The binder covers a patch of strands and bordering loops on a DUF3558 domain-containing protein from Amycolatopsis albispora. Small and nonpolar side chains line much of the patch, with a glutamate and a tyrosine nearby. The binder is a 72-residue minibinder. All structures here, and every verdict on whether a swap helps, harms or preserves binding, come from computation rather than measurement.

The target sequence is: MRDISACELLDMALAGKNFPAGEDSDIGSENGCITNKYGMAAALDLDDRQGLADARPDPTKTYEGDINGRPILQVRENDGSSGMCKIFLEVAAKSRAIVSVTLGTKGTTDQACDEAGSVAQAIEPHLPSAVGN

The starting binder is: SEEEREKQKDAVEDVKKFAKFTGSVKMMLRFIRDNIDEFGPYVKEKLEELDENSTIEDIISLLEKILEELNQ

In the starting model, the binder's first helix lays F18 and F21 on the strands and sets D14 against the target loop at G104 and T105. Its second helix runs past target P20, E23 and the stretch from I34 to Y38. Each variant is made from, and compared with, the incumbent, the best design so far.

When N35L is introduced into the starting binder, predicted binding is weakened. The asparagine, in the second helix, rests against target Y38. Leucine might seem a natural partner for an aromatic ring, but the variant cannot be placed reliably on the target, so the cause remains open.

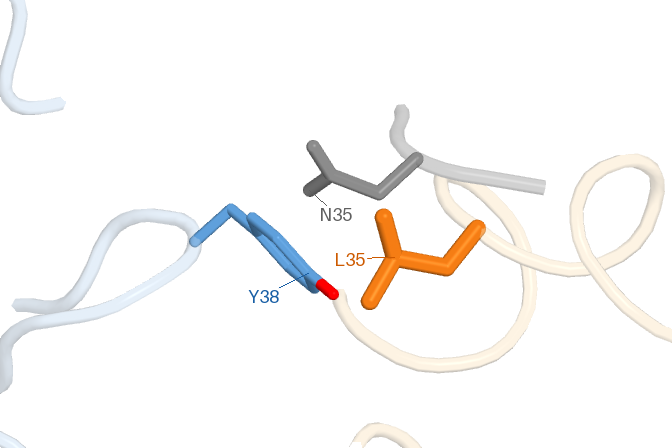
Binder swap N35L beside target Y38, with the old side chain gray, the new one orange and target residues blue. Each close-up shows one of several predicted models, with close polar atoms joined by dashes; some don't hold up in repeat predictions, and the text doesn't count them.

F18L, in the binder's first helix, weakens modelled binding to the target. The phenylalanine spans target G39, M40 and A41 as well as T102, L103 and G104. No dependable pose emerges with leucine, which is still nonpolar but probably too small to cover what the flat ring covers.

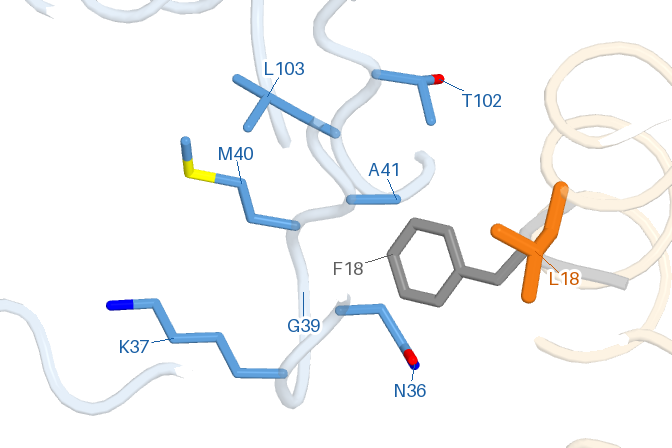
F18L with target N36, K37, G39 to A41, T102 and L103.

With N35T introduced, the computed affinity holds about steady. Threonine gives up the asparagine's regular contact with target Y38 at no evident cost. That contact therefore looks dispensable, and its loss alone is unlikely to explain the leucine result. The incumbent keeps N35.

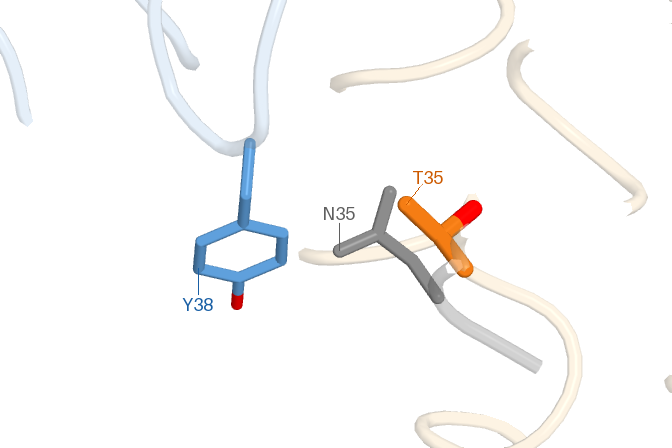
N35T beside target Y38.

Provided D14R is present, the binder's hold on the target is expected to loosen greatly. The aspartate sits against target G104 and hydrogen-bonds to T105, including its backbone. Arginine is longer, oppositely charged and unable to accept such bonds with its side chain, which plausibly explains why the variant finds no convincing pose.

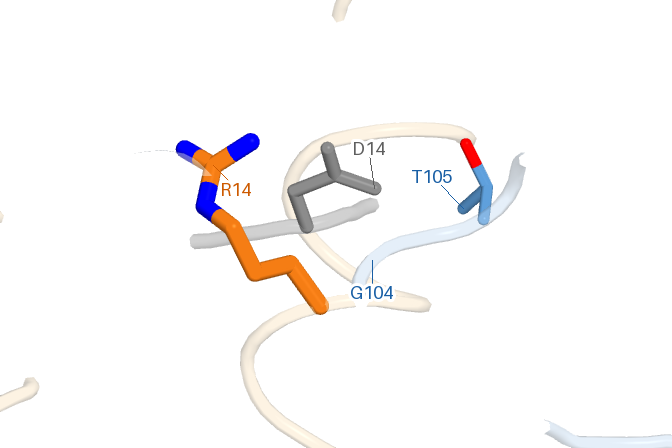
D14R at target G104 and T105.

F21I is evaluated for its effect on binding, and the computed call is strongly unfavorable. Binder F21 lies across target I34, A41, A42, A43, S100 and T102, a floor of mostly small residues. The isoleucine variant has no trustworthy pose, suggesting that a short, branched side chain cannot stand in for the ring.

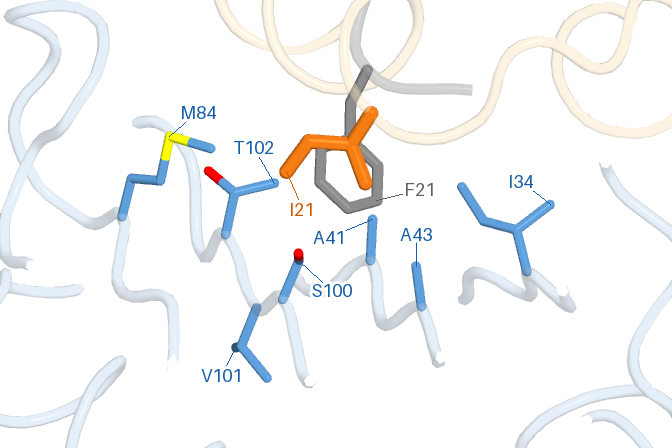
F21I among target I34, A41, A43, M84 and S100 to T102.

Relative to the incumbent, S24T is predicted to disfavor complex formation. The serine, in the loop between the binder's first and second helices, hydrogen-bonds to target E23. Threonine retains a hydroxyl, so its added methyl may crowd the turn, but the variant's placement is too uncertain to tell.

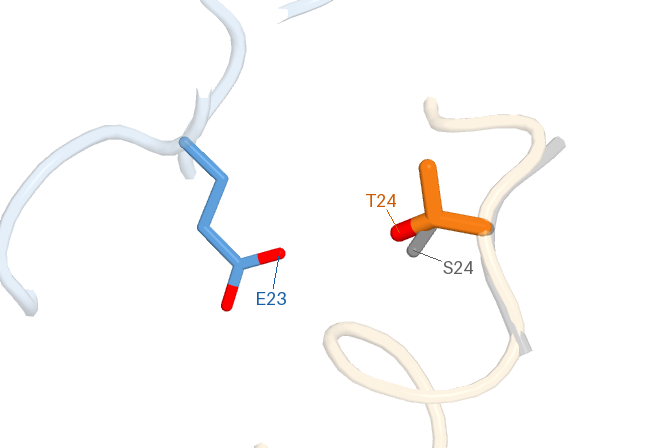
S24T beside target E23.

When T22S is introduced, predicted binding is essentially unchanged. The threonine, at the end of the first helix, leans on target I34, whereas serine only grazes I27 and I34. The missing methyl apparently contributes little, and the incumbent keeps T22.

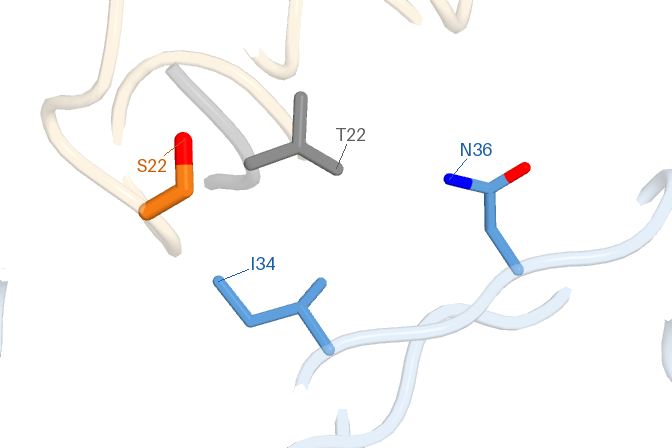
T22S near target I34 and N36.

E38R, in the binder's second helix, strengthens modelled binding. Both the old glutamate and the new arginine lie against the target's Y38, so the contacts alone do not explain the gain. A positively charged guanidinium group may suit the face of an aromatic ring better than a carboxylate does. This variant becomes the incumbent.

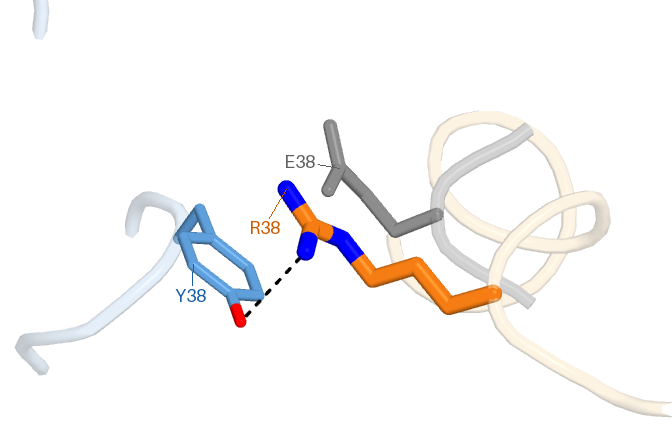
Binder swap E38R beside target Y38.

With R38P introduced, the computed affinity falls. Proline makes no lasting contact with the target, where arginine reaches Y38. Lost reach is a likely cause, and proline may also disturb the helix. R38 stays.

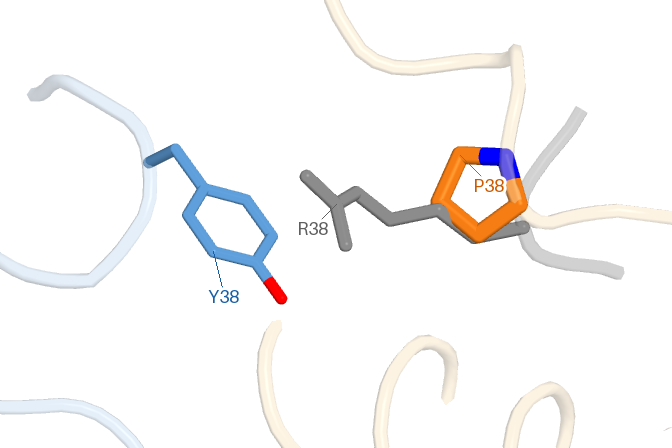
Binder swap R38P beside target Y38.

Provided F31Y is present, the binder's hold is expected to tighten. The ring, in the second helix, still lies along target N36, K37 and Y38, and tyrosine adds a hydrogen bond to the backbone of target G39. Binder N35 also settles against Y38. Gaining a polar bond without sacrificing ring packing plausibly accounts for the improvement, and Y31 joins R38 in the incumbent.

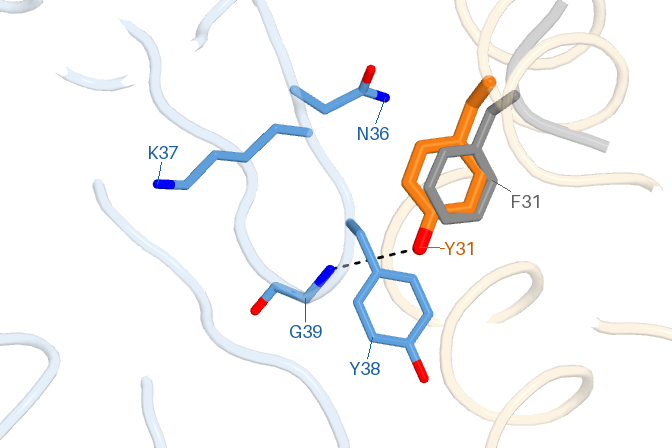
F31Y along target N36, K37, Y38 and G39.

M27N is assessed next, and the computed call on binding is neutral. The methionine, early in the second helix, covers target E23, I34, T35 and N36; asparagine instead hydrogen-bonds to E23 and N36. Binder R30 gains contact with E23 and a hydrogen bond to the backbone of target A21, while binder F21 leaves A42 and binder K26 leaves E23. Gains and losses seem to cancel, and the swap is not kept.

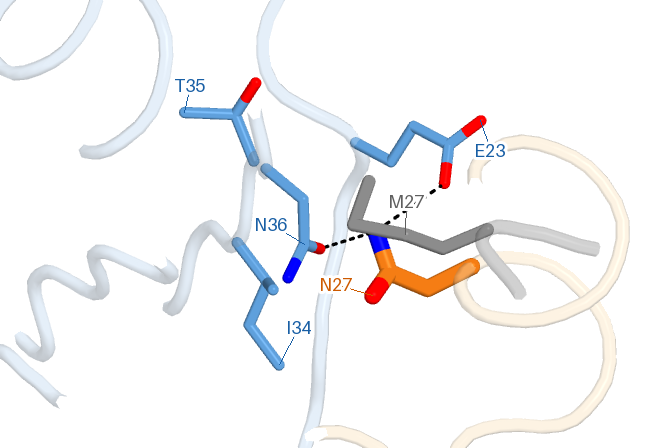
M27N with target E23, I34, T35 and N36.

Relative to the incumbent, A11L is predicted to favor complex formation. The alanine in the first helix has no consistent contact with the target, but leucine reaches Y38. The longer side chain probably buries more of that tyrosine, which the second helix already touches. L11 is carried forward.

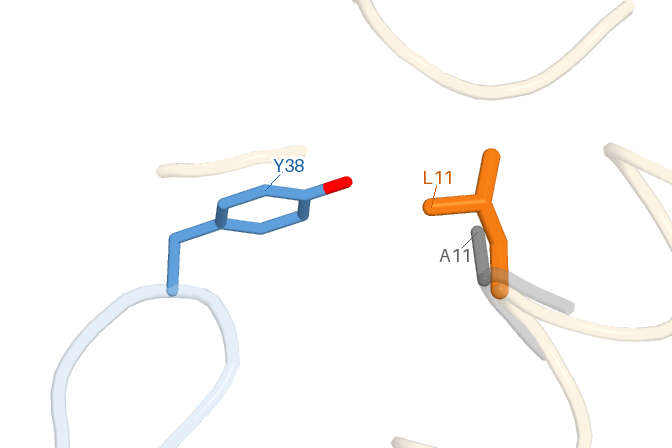
A11L beside target Y38.

When M27V is introduced, predicted binding is improved. Valine keeps the methionine's contacts with target E23 and I34 and releases T35 and N36. Binder K26 and R30 now form salt bridges with E23, and R30 hydrogen-bonds to the backbone of target A21. Meanwhile, the hydrogen bonds from binder S24 to E23 and from binder Y31 to G39 disappear. Asparagine also allowed the bond to A21, so valine's advantage may lie in retaining nonpolar packing while letting the charges pair. V27 enters the incumbent.

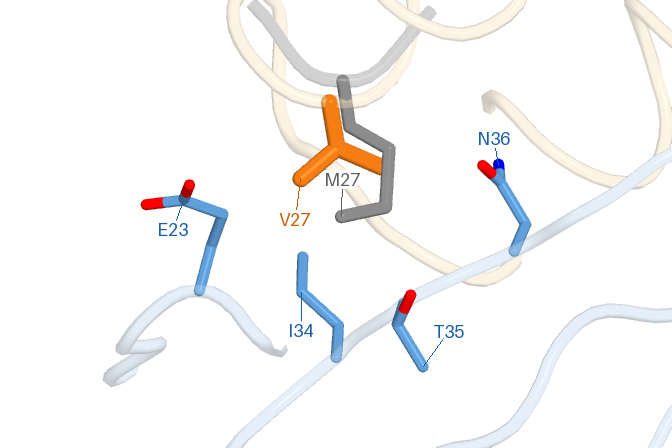
M27V with target E23, I34, T35 and N36.

K17P, in the binder's first helix, greatly weakens modelled binding. In this incumbent the lysine only brushes target S81 and G104. Proline sits against G104 and binder F21 gains contact with I34, but binder E13, D14 and V27 lose their packing against T105, G104 and I34, respectively. Proline lacks the backbone NH that a helix needs and probably distorts this one, displacing its neighbors.

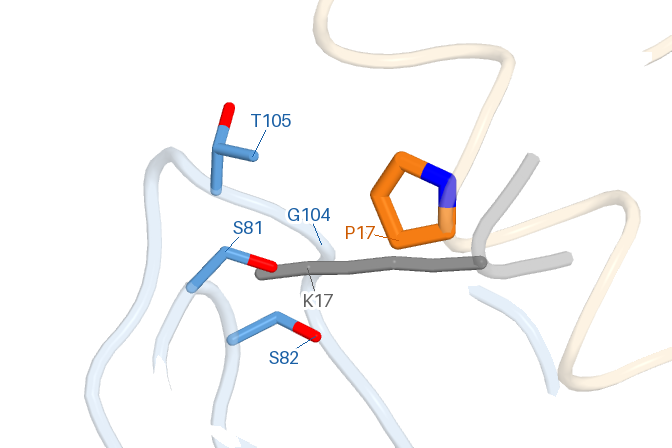
K17P near target S81, S82, G104 and T105.

With E13M introduced, the computed affinity is about the same. The glutamate, in the first helix, rests on target T105, which methionine scarcely reaches. Neither the charge nor the close contact appears important, and E13 remains.

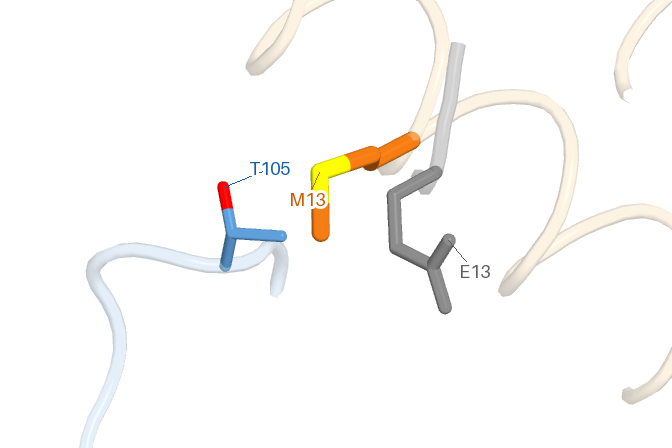
E13M beside target T105.

Provided K17R is present, the binder's hold is expected to stay much as it is. Arginine turns the lysine's glancing approach into packing against target G104 and a hydrogen bond to its backbone. These contacts bring no evident benefit, perhaps because an exposed bond merely replaces one to water. The incumbent keeps K17.

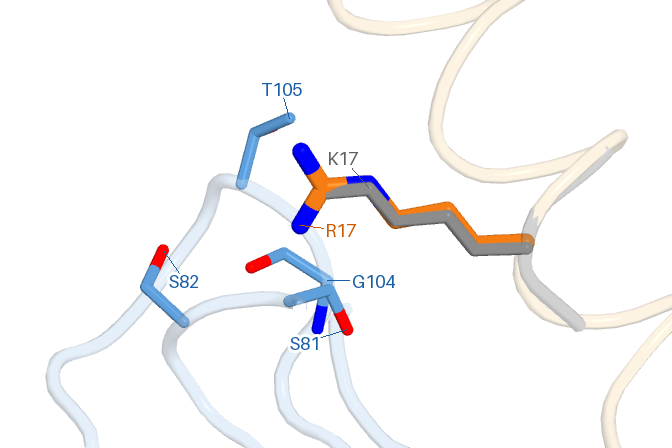
K17R near target S81, S82, G104 and T105.

F21Y is evaluated, and the computed call on binding is strongly unfavorable. By now binder F21 is seated on target A41 to A43, M84 and S100 to V101 and T102. Tyrosine keeps only M84 among these, touching D79 and hydrogen-bonding to S81 instead. Binder K17 gains contact with T102 and Y31 recovers its bond to G39, while E13 loses T105. The seat seems unable to accommodate the hydroxyl, so the ring moves out.

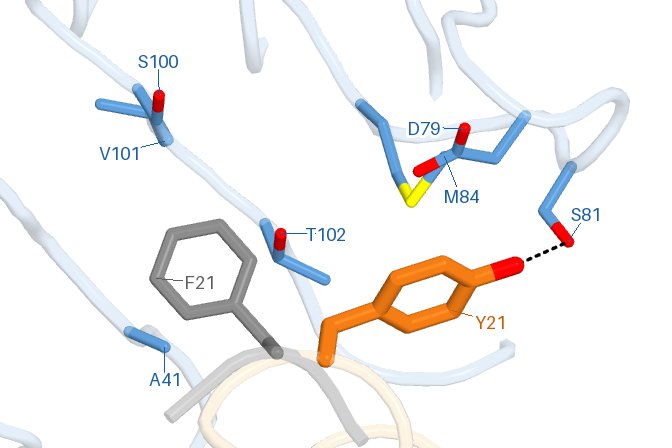
F21Y among target A41, D79, S81, M84 and S100 to T102.

Relative to the incumbent, F21Q is predicted to disfavor complex formation, though less severely than tyrosine. Glutamine retains target M84 and T102 but abandons the alanines, S100 and V101. Binder K17 picks up M84 and T102, Y31 bonds to G39, and E13 again loses T105. A flexible, polar side chain probably covers this floor poorly, and F21 stays.

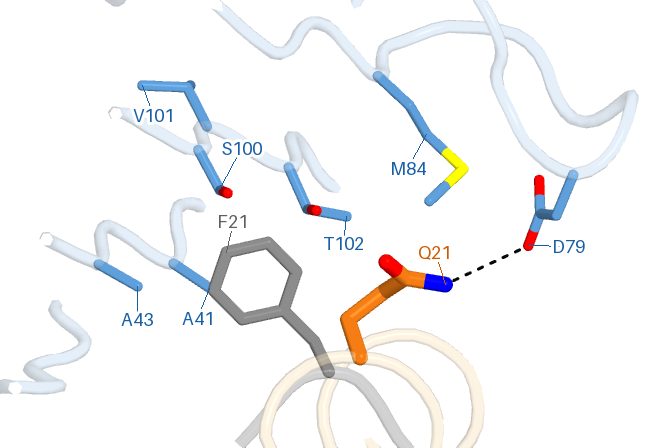
F21Q among target A41, A43, D79, M84 and S100 to T102.

The best design overall carries A11L/M27V/F31Y/E38R. Its predicted binding is far better than that of the starting binder, and its interface is modelled with confidence.

The final sequence is: SEEEREKQKDLVEDVKKFAKFTGSVKVMLRYIRDNIDRFGPYVKEKLEELDENSTIEDIISLLEKILEELNQ

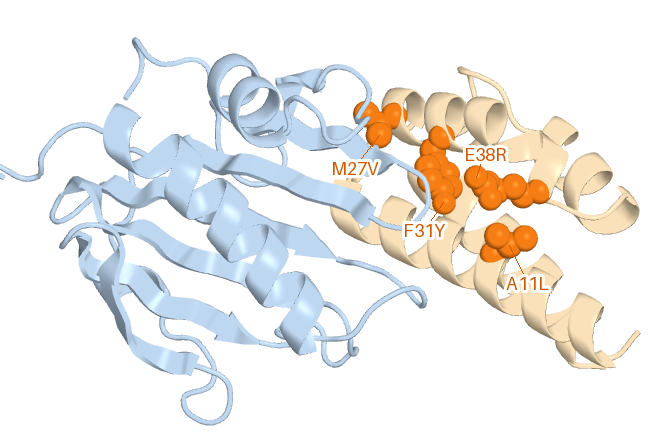
The final complex, with the target pale blue, the binder pale orange and side chains that differ from the start shown as orange spheres.

On this target, the predictions favor a first helix that presents phenylalanine at binder positions 18 and 21, covering the strands around target A41 and T102, and aspartate at 14 to hydrogen-bond with target T105. Around target Y38 they favor leucine at binder position 11, tyrosine at 31 and arginine at 38, although the bond from Y31 to target G39 is absent from the final model. Near target E23 and I34 they favor a compact, nonpolar valine at 27, with binder K26 and R30 supplying complementary charge.

Binder positions 13, 17, 22 and 35 tolerate methionine, arginine, serine and threonine, respectively, without predicted gain. The models argue against proline at 17 or 38, arginine at 14, threonine at 24 and leucine at 18 or 35. They also reject every replacement tried for F21, even tyrosine: the hydroxyl favored at position 31 is costly where the ring must lie on the target's floor of small residues.